Side-chain replacements in a minibinder against a gammaproteobacterial lysozyme

The starting design was a 66-residue minibinder that sat against a lysozyme from Gammaproteobacteria using its N-terminal loop and two helices. All structures and outcomes here were computed, and none was checked by experiment.

Target sequence: MRNIDTLIIHCSATPPNMDIGVTQIRDWHVNGNGWSDVGYHYVIRRNGSVEQGRPVERSGAHARGHNAASIAACLVGGVDGNQHPVSNFTKAQWSSLSALVDEILQDHGPLRVIGHRDVDPGKSCPCFDVGAWHGQA

Starting binder: MYEMWDDMFDDLDPEQAREKLRWFVRFAKKNMTLDDAKKFFEYLERKYGYKNKDIFEEKFKELLRR

Co-folded model of the target and the binder:
Amino acid sequence: MRNIDTLIIHCSATPPNMDIGVTQIRDWHVNGNGWSDVGYHYVIRRNGSVEQGRPVERSGAHARGHNAASIAACLVGGVDGNQHPVSNFTKAQWSSLSALVDEILQDHGPLRVIGHRDVDPGKSCPCFDVGAWHGQA
Amino acid sequence: MYEMWDDMFDDLDPEQAREKLRWFVRFAKKNMTLDDAKKFFEYLERKYGYKNKDIFEEKFKELLRR
């Protein structure tokens, strides 16, 4: 197993009516970007379903310079109908994110839980303060 | 906005731009409402259409064709 020290939370930056999951994001990453597989390890659909992406044993493709030592989870959503960043995730998604984070921390031990914007200045993704969110729990 | 979208369309040569926008048109028609697809394409064109503007314009017309 590669050495993992970080869990990075992303969003897909898609509007709320765009109900996609790992199948569509894999199409995007593989056929759109030309990657070998979906870049995230987990995808959380609008209805809260948690889908597996790239195997955790493999490095993701989600944060330049941070892929090797991180797990990535992506919440579907994160923009409004005019492409403005917004925290618009559903109650089911918040519940699933919390449960997934707890499970990952149980399986991998303590990790730094942060958002994409915490390691990439100028990004809005995942459109909320992950550290503040996680610290409240 | 986020690495997945922003990196895909940056600094492409014309062949790459045509291939990726062809994929985007297919993906958007399948997975998005027309209104959302139009707004998303316009976002991409605003940000990346400084290069390959003619290809963006061609593919926008293809997106709207239906």

In the binder's opening loop, M1 lay against target V79 and P85, M4 and W5 against target W28, and M8 against target G32. From the first helix, W23 and F27 also met target W28, while R26 formed a salt bridge with target D27. The second helix reached target P15 and G81. Each trial was compared with the reference, meaning the best design up to that point.

The first trial was Y50E, and its predicted effect on binding was neutral. Neither tyrosine nor glutamate at this binder loop position made a steady target contact. The reference stayed as it was.

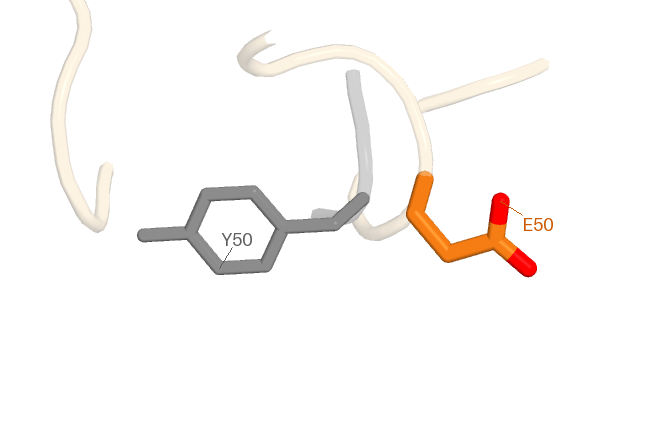
Y50E, with no target residue near enough to draw; close-ups show old side chains in gray, new ones in orange and target residues in blue. Dashes in these pictures mark polar contacts in a single prediction; the discussion ignores those that don't recur across predictions.

Next, W5L raised the predicted affinity. The tryptophan had rested on target W28, whereas the leucine had no steady contact. Binder D36 lost its packing on target P15, but the backbone of binder M1 gained hydrogen bonds to target A13 and Q83, so the smaller side chain may have let the loop settle better. W5L was carried forward.

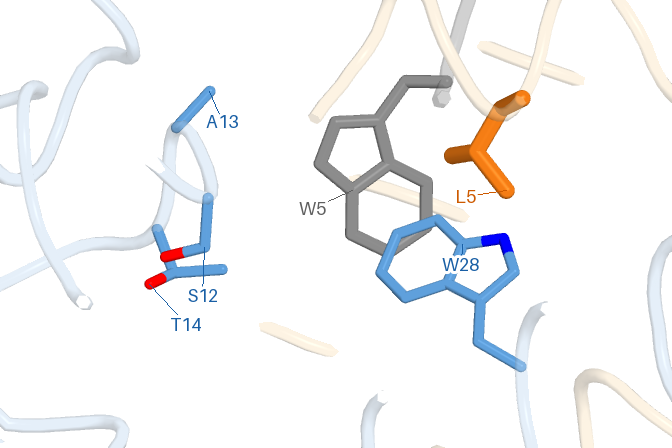
W5L with target S12, A13, T14 and W28.

According to the prediction, E3Q+F27Y bound far worse than the reference. Binder E3 had formed a salt bridge with target K123, and binder F27 had lain against target M18, Q24 and W28. The variant could not be placed reliably, and either the lost charge or the added hydroxyl might have been responsible.

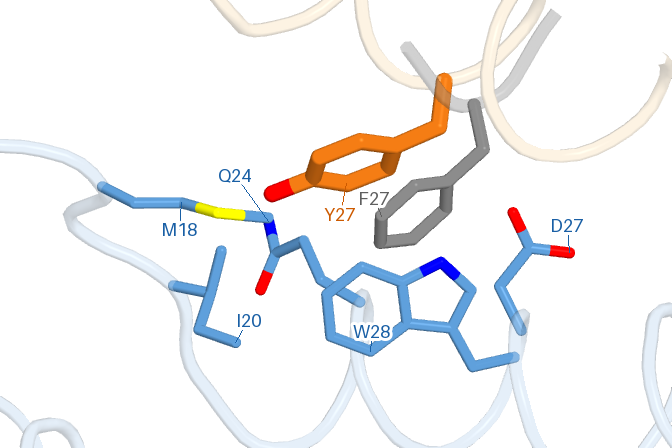
F27Y with target M18, I20, Q24, D27 and W28.

With F27H in place, predicted binding fell sharply. This replacement alone left the binder without a dependable pose. Histidine is smaller and more polar than phenylalanine, and probably made a poor partner for the greasy side chains of target M18 and W28.

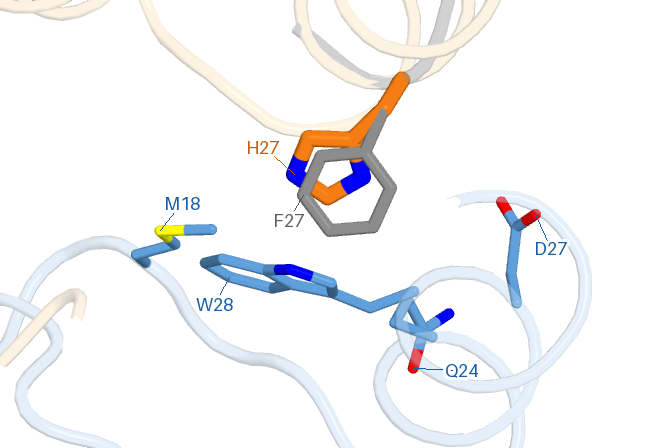
F27H, overlaid on the earlier pose, with target M18, Q24, D27 and W28.

M4Q+D36L came out as a probably better binder. Glutamine kept the methionine's contact with target W28. In the second helix, the aspartate had only grazed target P15 and N17, while leucine packed against target P15 and M18. Covering that nonpolar patch plausibly helped, though neither replacement was tested alone. Both were kept.

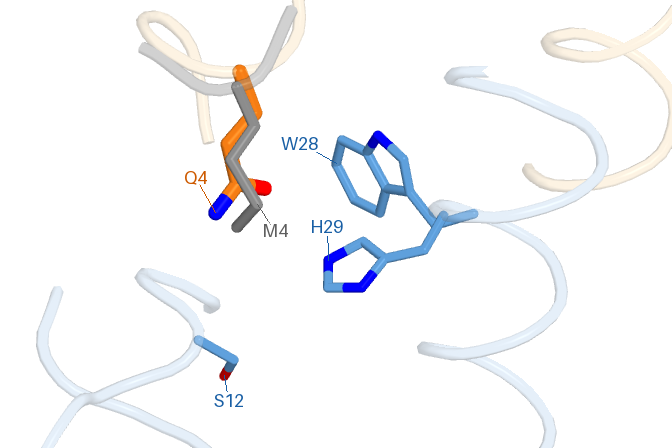
M4Q with target S12, W28 and H29.

The predicted effect of A17V+F40R+Y50E+R65K was positive. Binder positions 17, 50 and 65 had no steady target contact before or after. Binder F40 had leaned on target Q83, whereas arginine hydrogen-bonded to that residue and to the backbone of target A13. Binder M1 also rearranged, leaving target M18 and W28 for V79 and trading a backbone hydrogen bond with target A13 for one with the Q83 backbone. The arginine was a plausible contributor, but it was not isolated. All four replacements entered the reference.

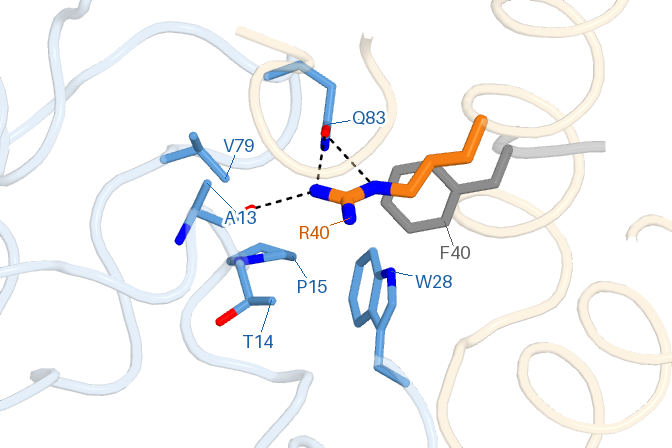
F40R with target A13, T14, P15, W28, V79 and Q83.

Y2Q+E3D+W23V+M32Y greatly lowered the predicted affinity. In the reference, binder Y2 touched target Q83, E3 hydrogen-bonded to the backbone of target S124 and C125, and M32 met target M18. Binder W23 hydrogen-bonded to target D27 and covered target W28, N31 and G32, a role valine could hardly fill. No trustworthy pose emerged, and the blame could not be divided.

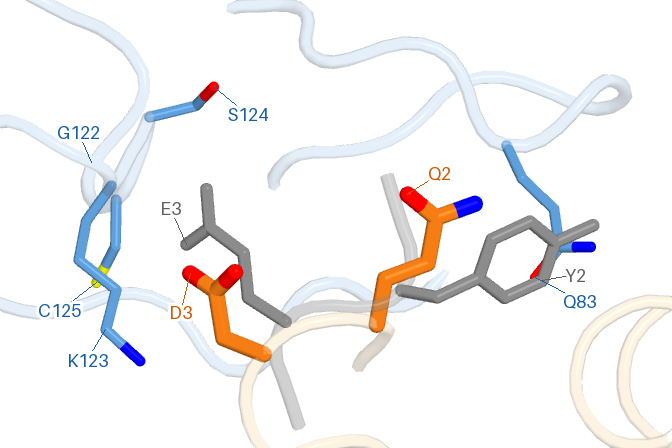
E3D and Y2Q with target Q83, G122, K123, S124 and C125.

The Y2L variant was predicted to bind worse than the reference. Tyrosine had rested on target Q83, but leucine went to target A13. Binder L36 picked up Q83, yet binder M1 lost target V79 and P85 and its backbone bond to Q83. This suggested that the tyrosine helped position the end of the chain.

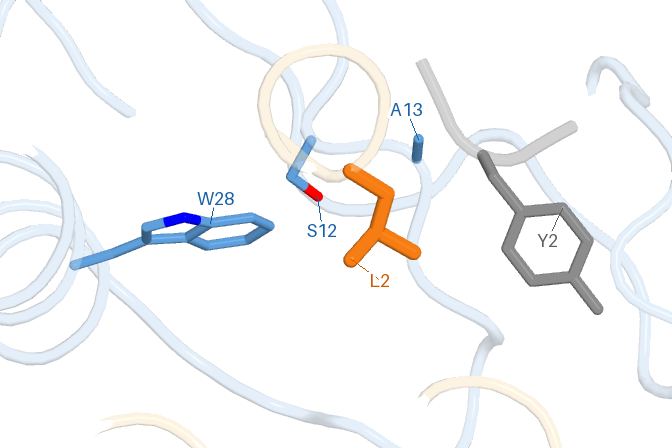
Y2L, with the old binder overlaid on the new pose, beside target S12, A13 and W28.

With D7E in place, modelled binding fell. The aspartate in the binder's opening loop had no steady partner, and the longer glutamate reached target K123 to form a salt bridge. However, binder M1 and E3 both lost their hold on target S124. The new ion pair apparently did not make up for the contacts that went missing.

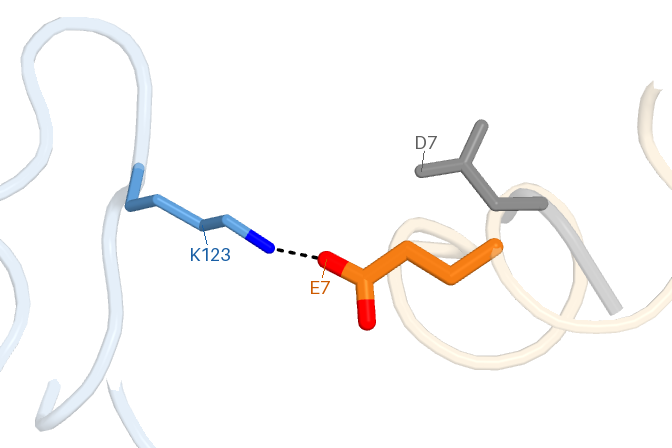
D7E with target K123.

Y2L+M8S was rated as probably a much worse binder. Leucine again took target A13 in place of Q83, and serine gave up the methionine's contact with target G32. The pose moved, and binder M1 came away from target V79, Q83 and P85. The drop exceeded that for Y2L alone, which implicated position 8.

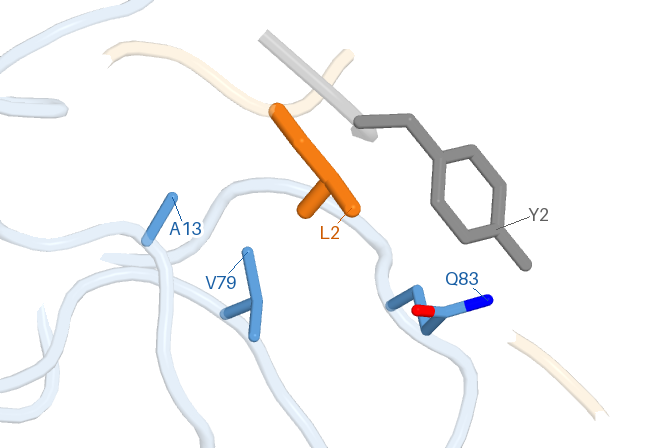
Y2L with target A13, V79 and Q83.

The predicted effect of M8S by itself was strongly negative. Serine made no steady contact, the binder shifted, and its M1 lost target A13, V79 and P85, although its R40 gained packing on target Q83. Glycine leaves the backbone exposed, so a long methionine lying over target G32 may have braced the whole loop in a way serine could not.

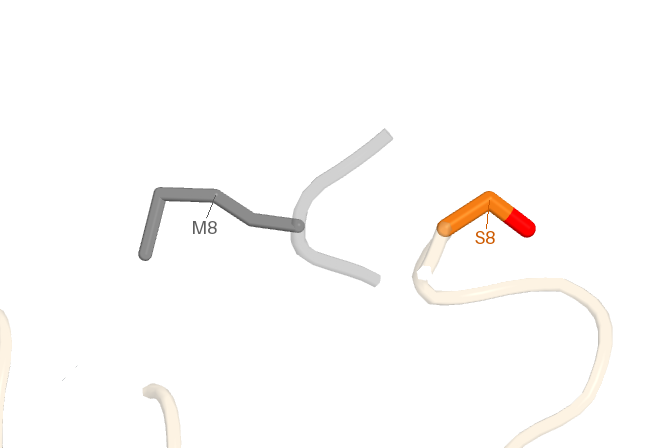
M8S, with the old binder overlaid on the new pose and no target residue near enough to draw.

M8S+D13S cut the predicted affinity steeply. Binder S8 merely brushed target N33 instead of covering G32, and binder M1 lost contacts with target A13, V79 and Q83. Binder position 13 had no steady target contact in either form, so M8S was probably enough to explain the result.

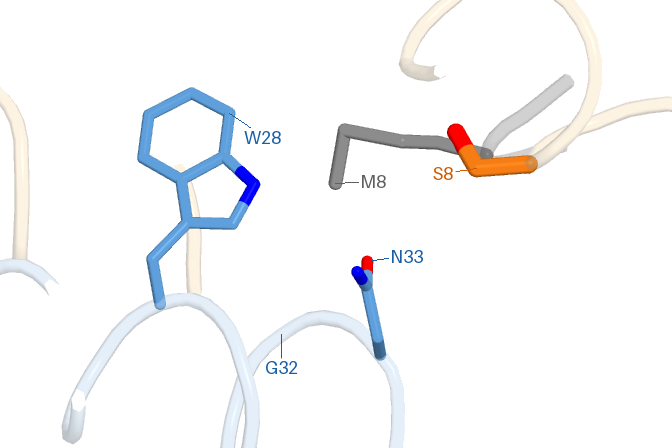
M8S with target W28, G32 and N33.

According to the prediction, E3K+R26P+M32R+L36F bound far worse than the reference. It reversed the charge next to target K123, swapped the salt-bridge partner of target D27 for a helix-breaking proline, and changed the binder's M32 and L36, both of which had rested on target M18. Any of these could have explained why no convincing pose was found.

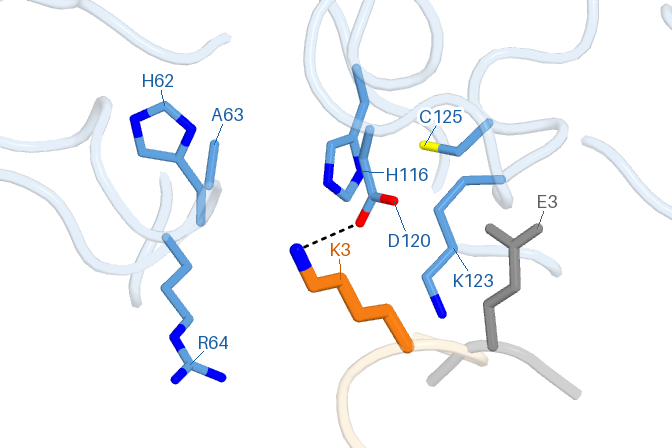
E3K with target H62, A63, R64, H116, D120, K123 and C125.

With E3M in place, computed binding fell. Glutamate had lain along target K123 and S124, hydrogen-bonding to the backbone of S124 and C125. Methionine cannot match those bonds, and it settled against target S12, I20, I25 and W28 instead. The pose changed and binder M1 lost target V79, Q83 and P85, suggesting that the glutamate had kept the loop in register.

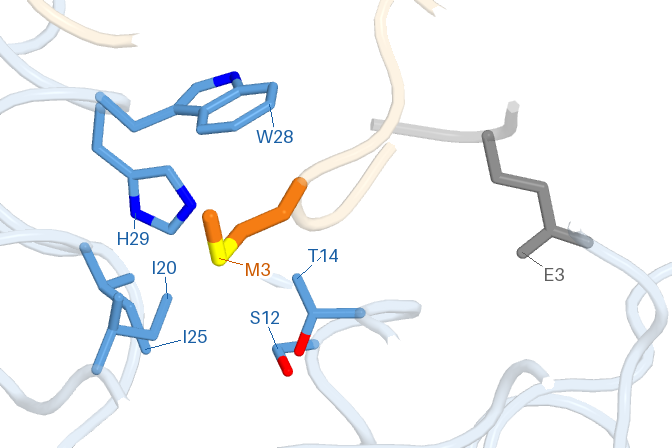
E3M, with the old binder overlaid on the new pose, beside target S12, T14, I20, I25, W28 and H29.

Q4L+M8F+W23R+R40F was rated as probably a far weaker binder. In the reference, binder Q4 by now hydrogen-bonded to target Y40 and the C11 backbone. Leucine could not do that, nor could phenylalanine reproduce the bonds of binder R40 to target A13 and Q83. Both binder residues packed over target G32 changed too. The placement was uncertain, and no single cause could be assigned.

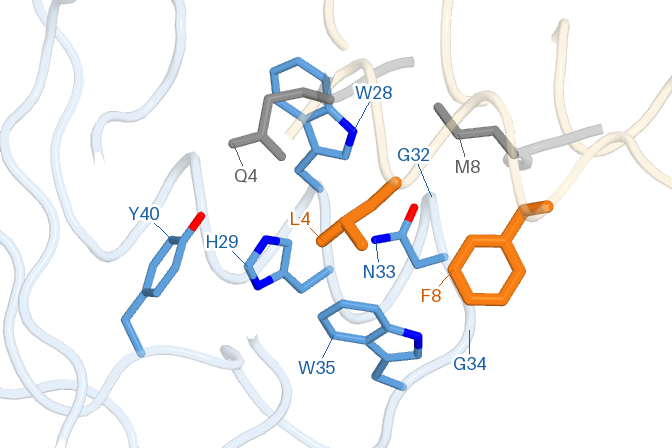
Q4L and M8F, overlaid on the earlier pose, with target W28, H29, G32, N33, G34, W35 and Y40.

The predicted effect of E3H+Q4S+L5F+K20S was heavily negative. It replaced the binder's hydrogen-bonding E3 and Q4, enlarged its L5, which now touched target W28, and removed the lysine that bonded to the backbone of target G32. The serines may have been too short to reach, but without a reliable pose this remained a guess.

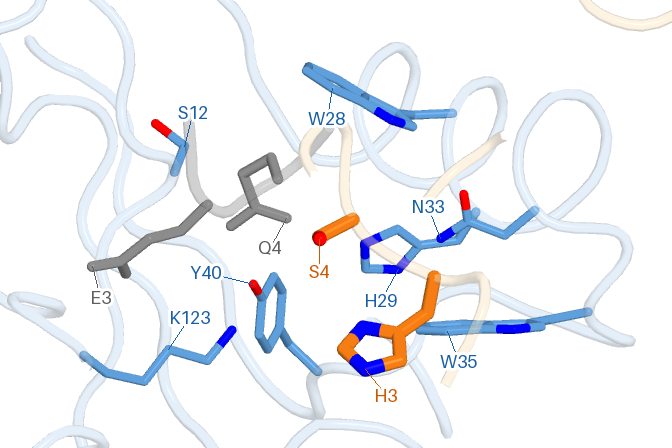
E3H and Q4S, overlaid on the earlier pose, with target S12, W28, H29, N33, W35, Y40 and K123.

Y2S+Q4H+R26N+N31F reduced the predicted affinity severely. It took away the tyrosine on target Q83, the glutamine bonded to target C11 and Y40, and the charge paired with target D27. Binder N31 had only skimmed target M18, I20 and Q24. The variant found no secure position, so the individual effects were unknown.

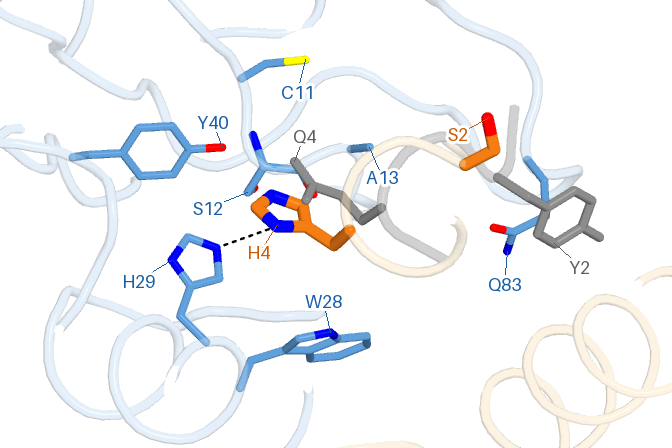
Q4H and Y2S with target C11, S12, A13, W28, H29, Y40 and Q83.

The Y2H+Q4E+F27I+N31D variant was predicted to bind far worse than the reference. It exchanged the binder's Y2 and F27, which had rested on target Q83 and W28 respectively, and turned two amides into acids. Glutamate lacks the amide hydrogens glutamine can donate to the target's C11 backbone. Again there was no credible pose to separate the causes.

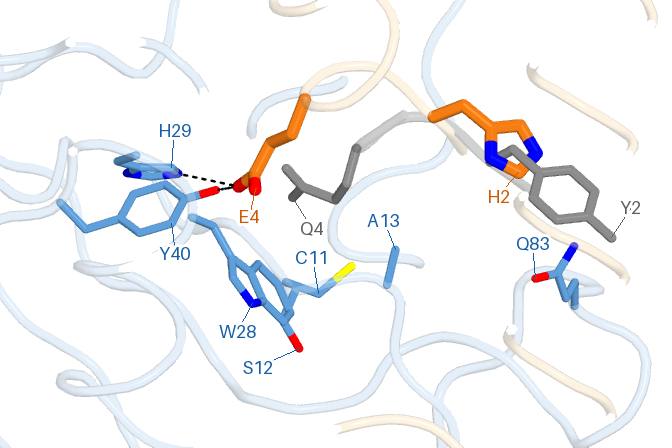
Q4E and Y2H with target C11, S12, A13, W28, H29, Y40 and Q83.

The best design overall was therefore the reference from the sixth trial, carrying M4Q+W5L+A17V+D36L+F40R+Y50E+R65K. It had a confidently modelled interface and was predicted to bind far better than the start.

Final binder: MYEQLDDMFDDLDPEQVREKLRWFVRFAKKNMTLDLAKKRFEYLERKYGEKNKDIFEEKFKELLKR

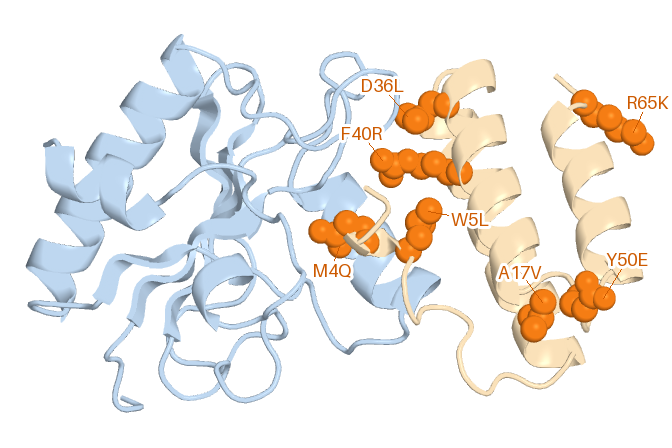
The final complex, with the target in pale blue, the binder in pale orange and side chains that differ from the start as orange spheres.

Taken together, the predictions favored a well-seated opening loop, with binder M1 against target V79, Q83 and P85. Single replacements supported tyrosine at binder position 2, glutamate at 3 to bond with the backbone of target S124 and C125, leucine over tryptophan at 5, the shorter acid at 7, methionine at 8 over target G32, and phenylalanine at 27 against target M18 and W28.

On less direct evidence, they favored glutamine at binder position 4 for target C11 and Y40, leucine at 36 for target P15 and M18, and arginine at 40 for target A13 and Q83. Binder W23 and R26, which both engaged target D27, looked worth keeping but were never changed alone. The predictions argued against a small polar residue at binder position 8, a more polar ring at 27, a hydrophobic residue at 3, and any new contact gained at the cost of unseating the binder's N-terminus.